Residue replacements in a minibinder designed against phenol hydroxylase P5 protein

The target was phenol hydroxylase P5 protein from Micromonospora.

Target sequence: MRGVDLAATWAVTVAGIDRAADHFWCTLADRMPTLLPERDAPLFLAALGWLATGDDDRAGRAALLTVLGRAWRDCHLGPHHQALVGDALVATVARHTRPRWTSALAAGWDSAARRALTAVRQAAERVGDGHAWWPVEVLDHDRPAEGVAILTVRPWRRLPFRPGQAVPVSVPGLPGRWRWYSPANAPRADGTIELHVRAAGAVSRVLVERVRPGGRLWLGPPRGAGLTLAPDSSADLLLAAGGTGLAPLRALVEQVAAAPAGRRVTLVSGVRAFADLYDPVSLDKLQVAHDWLTVVPAFSHDAHAEPAERGDALTVALRHHRPGQHVYACGPPAMVAGARLRLRAAGVPAAHIHLPDGCER

Starting binder sequence: GLEELKRRIDRAAATLDSIAADVESTGGSDAEKAEVANNYKALAFARELTRDGYPEPSESNVDRLIRRMARFTQ

The predicted pose of the binder on its target:
Amino acid sequence: MRGVDLAATWAVTVAGIDRAADHFWCTLADRMPTLLPERDAPLFLAALGWLATGDDDRAGRAALLTVLGRAWRDCHLGPHHQALVGDALVATVARHTRPRWTSALAAGWDSAARRALTAVRQAAERVGDGHAWWPVEVLDHDRPAEGVAILTVRPWRRLPFRPGQAVPVSVPGLPGRWRWYSPANAPRADGTIELHVRAAGAVSRVLVERVRPGGRLWLGPPRGAGLTLAPDSSADLLLAAGGTGLAPLRALVEQVAAAPAGRRVTLVSGVRAFADLYDPVSLDKLQVAHDWLTVVPAFSHDAHAEPAERGDALTVALRHHRPGQHVYACGPPAMVAGARLRLRAAGVPAAHIHLPDGCER
Amino acid sequence: GLEELKRRIDRAAATLDSIAADVESTGGSDAEKAEVANNYKALAFARELTRDGYPEPSESNVDRLIRRMARFTQ
């Protein structure tokens, strides 16, 4: 009952997010003079409202907490500000739902705001200092396969990510909704970031279907240590990618290209069938440019593939496994969830297995 | 060399075009249409790898693509 009522009142409030944000920050201005810039004001409130009303999407919640935790610190907020911020949120929702506002809604929102802001404060202790988000310009948008887009974006200031990390992404029209994407490139001198996106939910559908060059997006703080390379290792690499899980692993290839250090890299790019390959020319160019790189496609549902290419990404990757390789795997949740057991069963030492960790989920 | 690869690709394309026409004229199944689409994407990739101005083409990758289309046309 209360969860349904909270969602309805938030839907009305977020539909007028700019006006709601004006009220929210006006309510706080006399009490907390160090607030976020006005042009970014809606993003904090929108993210907070989505967090408070709850969503079962664990990865989206982690993105909200990452962004809000950084914003909390950037606003110099502490434990004594929690009640003020919570009261401002509840007052803003109440203003947008009058005359339908009830004491039951007030109690529900008070409880939800308290829980959400407690979680934000905890996240603020984990995320460290830095920007809460980076506005970016879309420079290019390509659709090389059905339901898949490759976007090139340029942040207005350098976003300090490491190859293998993921960033939250937010789009116009869905304020405060954030989803994780991994840059497909190593950091570049021009600051550009390539994102690989498969249409699945609301944010990804906007990215694939509506975003155009010249448009604006927002990226959040980079997170994740599970797929980053150790700084002092030159071990050979076996990279197993399912679908758009190719992105962070291609970023590792570019990192190695900058300082190969005698290591060999095998990259397995797995899809269902040949029509689903979305980045084959880019990978071929990398392989041609670097004699230490071998790229192998894997096809789980393609009877006309070469026998050695038949199978899911991990099956094909394991045919190439040699002792001493460090194995990095990224792909759909089902692939990642089973990967550690499959690799261990195949004899890969635990210390040599690298998977996306839970911080971006 | 490169001109021989292009000739092999053109022969594979001609065979694929004939099969695609047969599938269309007989009202082929969704599975048959999907295999035609897979092979046209393989053809497009092979042509890109051998396009004038492409860096050094990988002959083994082009051979693989040609063999894939040949397996479909059996």
């Amino acid at each position: 009952m209360r969860g349904v009522d909270l969602a309805a009142t938030w839907a009305v409030t977020v539909a007028g997010i700019d006006r709601a944000a004006d009220h929210f920050w006006c309510t706080l201005a006399d009490r907390m003079p160090t607030l976020l810039p006005e042009r970014d004001a809606p993003l904090f409130l929108a993210a907070l409202g989505w967090l408070a009303t709850g969503d079962d999407d664990r990865a989206g919640r982690a993105a909200l907490l990452t962004v809000l935790g950084r914003a909390w610190r950037d606003c110099h907020l502490g434990p004594h500000h929690q009640a003020l911020v919570g009261d401002a949120l509840v007052a803003t929702v109440a203003r947008h739902t009058r005359p339908r506002w009830t004491s039951a809604l007030a109690a529900g929102w008070d409880s939800a705001a308290r829980r959400a802001l407690t979680a934000v404060r905890q996240a603020a202790e984990r995320v460290g200092d830095g920007h809460a988000w980076w506005p970016v310009e879309v420079l290019d948008h390509d659709r090389p396969a059905e339901g898949v887009a490759i976007l090139t974006v340029r942040p207005w200031r350098r976003l300090p990510f490491r190859p293998g990390q993921a960033v939250p992404v937010s789009v116009p029209g869905l304020p405060g909704r954030w989803r994780w994407y991994s840059p497909a490139n190593a950091p570049r001198a021009d600051g550009t970031i390539e994102l690989h996106v498969r249409a699945a939910g609301a944010v990804s559908r906007v990215l694939v279907e509506r975003v155009r060059p010249g448009g604006r997006l927002w990226l959040g703080p980079p997170r994740g240590a599970g797929l980053t390379l150790a700084p002092d290792s030159s071990a050979d690499l076996l990279l197993a990618a399912g679908g758009t899980g190719l992105a962070p692993l291609r970023a590792l290839v570019e990192q190695v290209a900058a300082a190969p250090a005698g290591r060999r890299v095998t990259l397995v790019s797995g899809v269902r069938a040949f029509a689903d390959l979305y980045d084959p020319v880019s990978l071929d160019k990398l392989q041609v440019a670097h004699d230490w790189l071998t790229v192998v496609p894997a096809f789980s549902h393609d009877a006309h593939a070469e026998p050695a290419e038949r199978g899911d990404a991990l099956t094909v990757a394991l045919r190439h496994h040699r002792p001493g390789q460090h194995v990095y795997a990224c792909g759909p949740p089902a692939m990642v969830a089973g990967a550690r057991l499959r690799l261990r069963a195949a004899g890969v030492p635990a210390a040599h297995i690298h998977l996306p960790d839970g911080c971006e989920r | 060399g490169l001109e021989e690869l292009k000739r092999r690709i053109d022969r594979a394309a001609a065979t694929l075009d004939s099969i695609a026409a047969d599938v269309e004229s007989t009202g082929g199944s969704d599975a048959e249409k999907a295999e035609v689409a897979n092979n046209y994407k393989a053809l497009a990739f092979a042509r890109e790898l051998t396009r004038d101005g492409y860096p050094e083409p990988s002959e083994s990758n082009v051979d693989r693509l040609i063999r894939r289309m040949a397996r479909f046309t059996q």

Every structure and binding outcome below came from a computed prediction of the interface, and none was measured.

According to the structural model, Asn38 to Ser with Arg71 to Pro greatly decreased binding relative to the starting design. Binder Asn38, in helix 2, had hydrogen-bonded to the backbone of target Ala275, while Arg71, in helix 3, had engaged target His304 and Glu306. The variant could not be placed reliably. Proline may have distorted the helix, although the replacements were not tested separately.

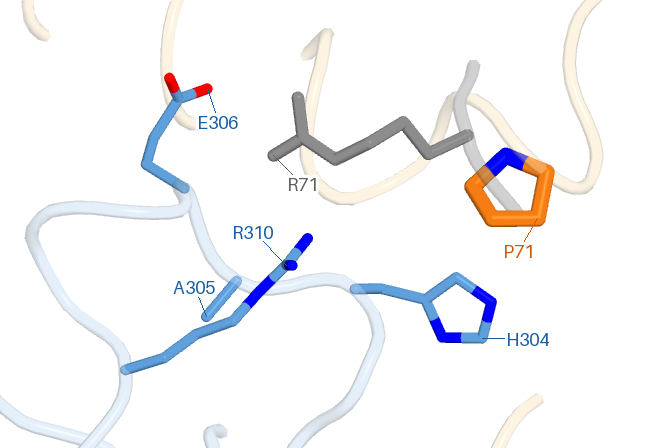
Arg71 to Pro, overlaid on the earlier pose near target His304 and Glu306, with the old side chain gray, the new one orange and target residues blue. Here and below, any dashes link polar atoms that lie close in one sampled model; the description keeps to bonds found in a majority of the models.

One would expect the variant carrying Ala42 to Asn and Arg67 to Pro to bind far more weakly than the starting design. Binder Ala42 had rested against target Phe274, and Arg67 had formed a salt bridge with target Glu306. No dependable pose emerged. A polar amide beside the aromatic ring and a proline within helix 3 were both plausible causes.

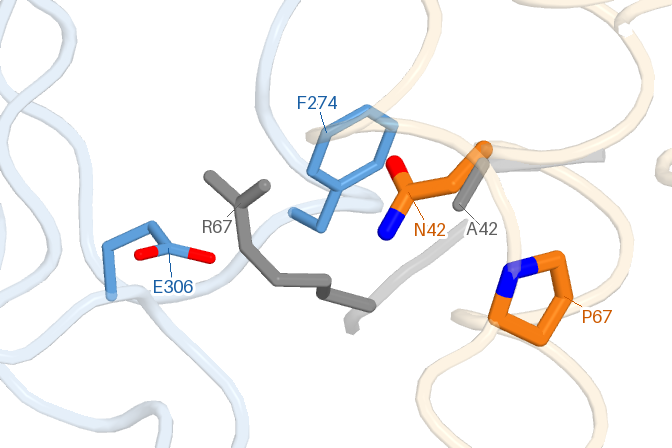
Ala42 to Asn and Arg67 to Pro, overlaid on the earlier pose with target Phe274 and Glu306.

In models of the complex, the variant with Arg8 to Leu and Arg71 to Leu bound far more favorably than the starting design. Binder position 8, in helix 1, had no steady target contact before or after. Leu71 gave up arginine's hydrogen bond and salt bridge but still lay against target His304, and it removed a positive charge near target Arg310, possibly easing repulsion. Binder Asn38 gained hydrogen bonds to target Asp302 and the Phe274 backbone, while binder Lys41 lost some contacts. Neither replacement could be credited alone, and both were carried into the working design.

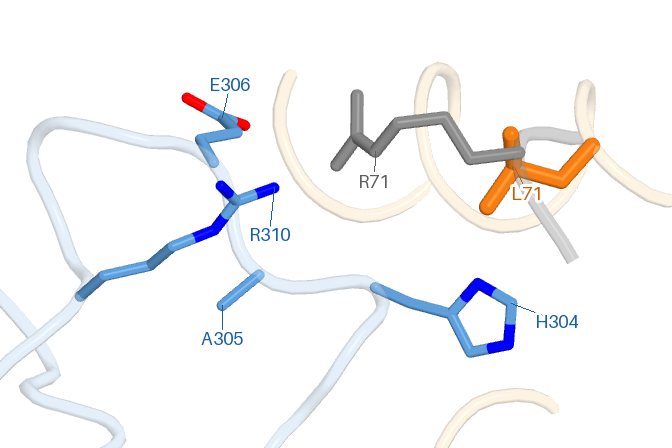
Arg71 to Leu beside target His304, Glu306 and Arg310.

The predicted outcome of Arg64 to Leu and Arg68 to Ile for engagement of the target was a large loss. These helix 3 arginines had formed salt bridges with target Glu309 and Asp302, respectively. The variant's position was uncertain, but hydrocarbon side chains could not have paired with those acids, suggesting that this patch favored positive charge.

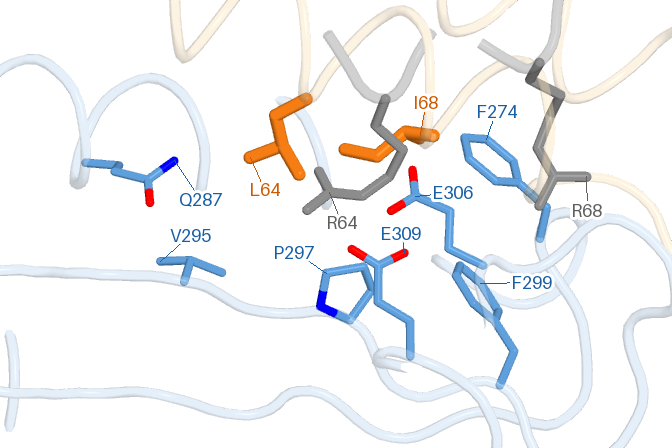
Arg64 to Leu and Arg68 to Ile, overlaid on the earlier pose near target Phe274, Pro297 and Glu309.

With Leu49 to Met and Arg67 to Ile swapped in, the design ended up a weaker predicted binder. Binder position 49 only grazed target Asp284 with either side chain. Ile67 still touched target Glu306 but could not form arginine's salt bridge, a loss that probably outweighed a new contact between binder Pro55 and target Lys285.

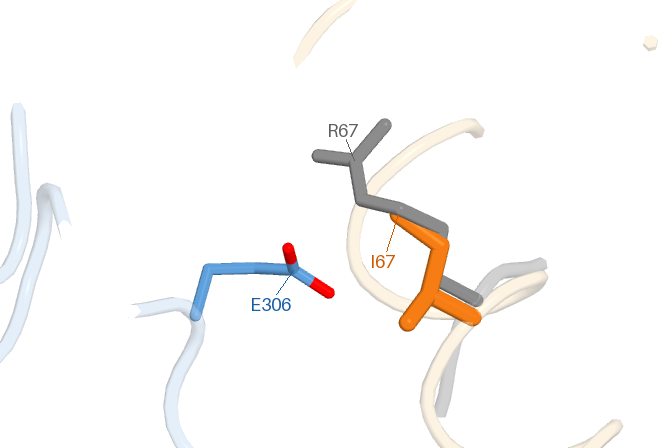
Arg67 to Ile beside target Glu306.

Computed affinity after Asn39 to Asp and Arg68 to Gln stood far below that of the working design. Binder position 39 lost its marginal contact with target His304. Gln68 stayed against target Phe274 but no longer met His304 or paired with Asp302, and binder Glu35 and Asn38 lost hydrogen bonds as well. Removing a positive charge and adding a negative one probably suited this acidic target loop poorly.

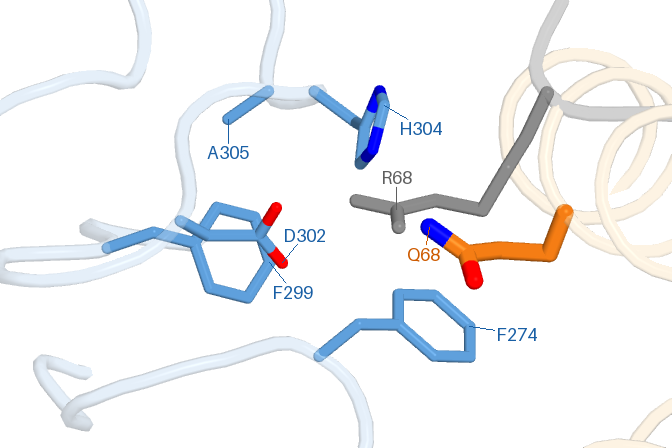
Arg68 to Gln among target Phe274, Asp302 and His304.

According to the model, Lys41 to Val with Tyr54 to Phe sharply decreased binding. Binder Lys41 had lain against target Ala275, while Tyr54, in the loop between helices 2 and 3, had contacted target Val281 and Lys285 and hydrogen-bonded to Asp284. No reliable arrangement of the complex was found. Valine is short and less suited to helices, and phenylalanine lacks tyrosine's hydroxyl, but their contributions could not be separated.

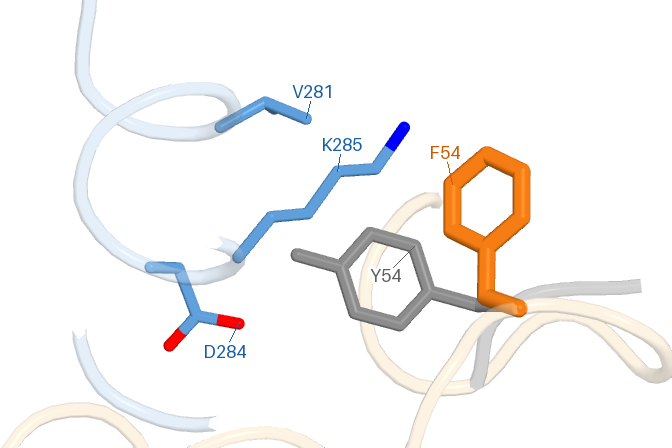
Tyr54 to Phe, overlaid on the earlier pose near target Val281, Asp284 and Lys285.

One would expect the variant with Ser60 to Phe and Leu71 to Phe to bind more weakly than the working design. Binder Ser60, early in helix 3, had hydrogen-bonded to target Gln287, which the new ring merely brushed. Phe71 contacted target His304 as leucine had, so the missing hydrogen bond was the more apparent explanation.

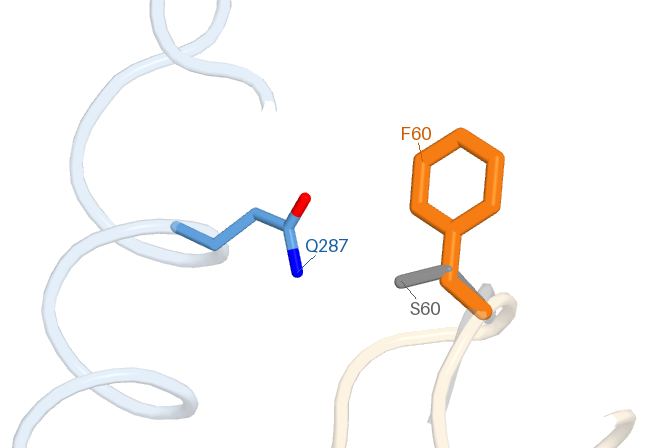
Ser60 to Phe beside target Gln287.

In the modelled complex, the variant with Ala42 to Met and Leu65 to Tyr bound less favorably than the working design. Both binder positions still met target Phe274, from helices 2 and 3 respectively. Binder Phe72 gained contact with target His304, but binder Arg68 lost touch with Phe274, suggesting that the larger side chains crowded the space around that ring.

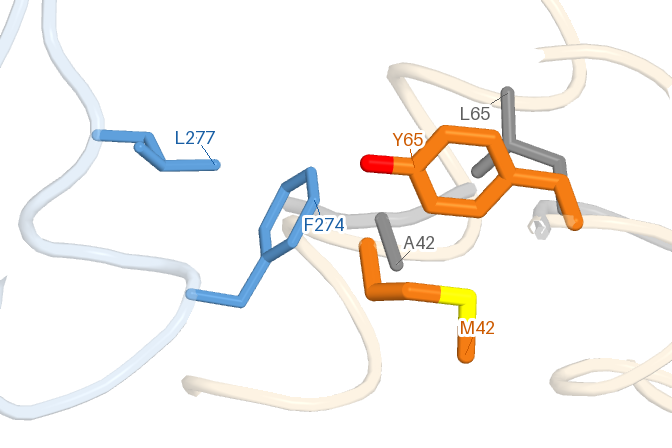
Ala42 to Met and Leu65 to Tyr near target Phe274 and Leu277.

The computed outcome of Phe45 to Met and Arg67 to Met was a large loss of target engagement. Binder Phe45, in helix 2, had spanned target Phe274, Pro280 and Val281, whereas methionine no longer reached Val281. Met67 kept only a glancing contact with target Glu306 in place of the salt bridge. Reduced hydrophobic coverage and lost charge pairing may both have contributed.

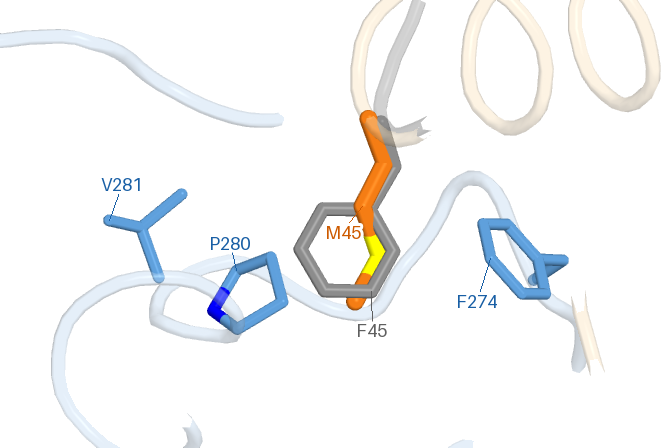
Phe45 to Met beside target Phe274, Pro280 and Val281.

Swapping in Asn38 to Phe and Arg64 to Glu produced a much weaker predicted binder, with no trustworthy pose. A phenyl ring could not reproduce the hydrogen bonds from binder Asn38 to target Asp302 and the backbone of Phe274 and Ala275. Glu64 would also have put a negative charge where arginine had paired with target Glu309.

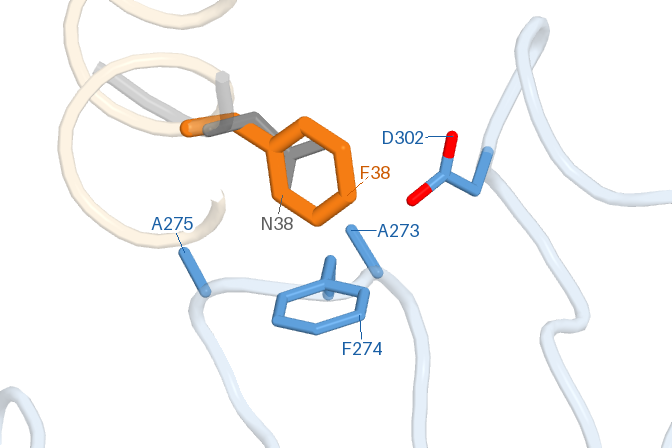
Asn38 to Phe, overlaid on the earlier pose near target Phe274, Ala275 and Asp302.

Predicted affinity after Glu48 to Asp and Pro57 to Glu stood far below that of the working design. Binder Asp48 and Glu57 settled against target Val281 and Val288, respectively, but the binder shifted. Its Asn38 lost hydrogen bonds to target Phe274 and Asp302, and its Phe45 parted from Phe274. Loss of the rigid loop proline may have permitted this movement.

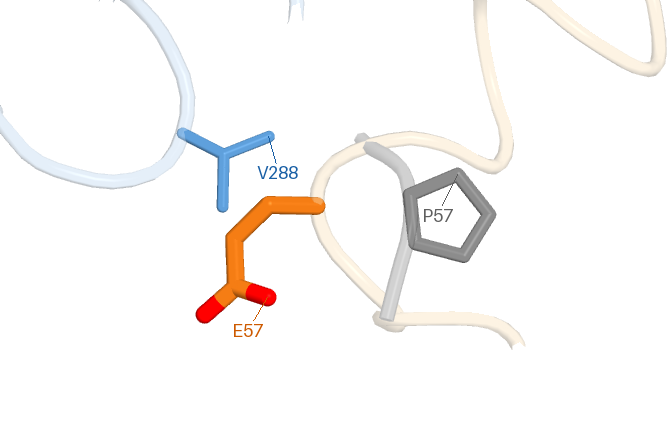
Pro57 to Glu near target Val288, with the earlier binder overlaid on the new pose.

According to the structural model, Asn39 to Thr with Tyr54 to Glu left binding essentially unaffected. Binder Thr39 made no steady target contact. Glu54 traded tyrosine's packing and its hydrogen bond to target Asp284 for a salt bridge with target Lys285. Elsewhere in the binder, Lys41 gained contacts while Asn38 and Phe45 lost some. These changes apparently balanced, and the working design was retained.

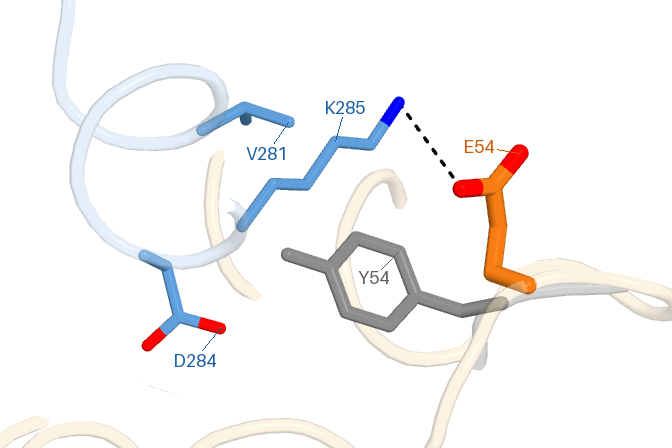
Tyr54 to Glu beside target Val281, Asp284 and Lys285.

One would expect the variant with Ile9 to Val and Met69 to Leu to bind more tightly than the working design. Neither binder position, in helices 1 and 3 respectively, steadily touched the target before or after. Binder Lys41 gained contact with target Phe274 and a hydrogen bond to the Leu277 backbone, while binder Asn38 lost its bond to target Asp302 and Phe45 left Phe274. The contacts did not clearly explain the gain, which may have reflected packing within the binder. Both replacements were kept.

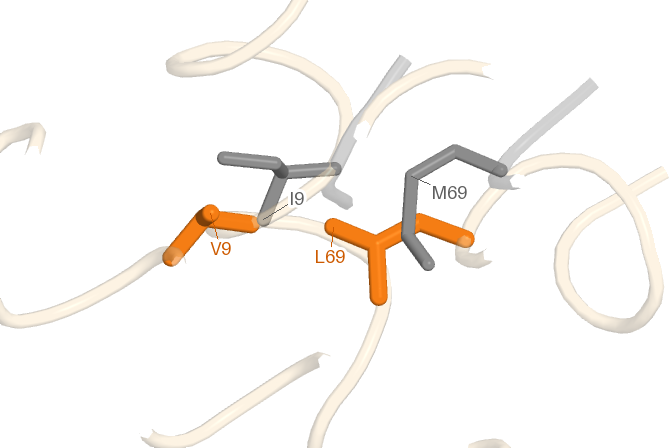
Ile9 to Val and Met69 to Leu, with no target residue close enough to be drawn.

This last variant was the best overall. It combined Arg8 to Leu, Ile9 to Val, Met69 to Leu and Arg71 to Leu, had a confidently modelled interface, and was predicted to bind far better than the starting design.

Final binder sequence: GLEELKRLVDRAAATLDSIAADVESTGGSDAEKAEVANNYKALAFARELTRDGYPEPSESNVDRLIRRLALFTQ

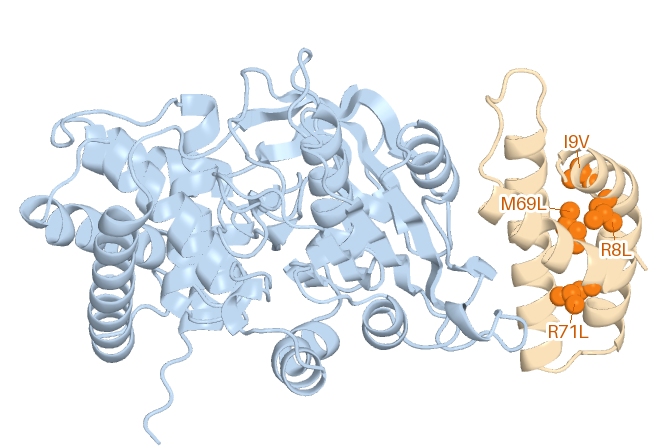
The final complex, with the target pale blue, the binder pale orange and side chains that differ from the start shown as orange spheres.

Overall, the predictions favored a binder that covered target Phe274, Pro280 and Val281 with a small Ala42, an aliphatic Leu65 and an aromatic Phe45, while its Asn38 and Lys41 hydrogen-bonded to the target backbone. They favored arginines at binder positions 64, 67 and 68, facing target Glu309, Glu306 and Asp302, together with leucine at 71 against target His304 and a small polar residue at 60 for target Gln287. Binder position 54 appeared to accept tyrosine or glutamate beside target Lys285. Because replacements came in pairs, these individual preferences remained inferences. The predictions disfavored variants that put proline in helix 3, removed the arginines at 64, 67 or 68, added bulk around target Phe274, or replaced the binder's Asn38 or loop Pro57.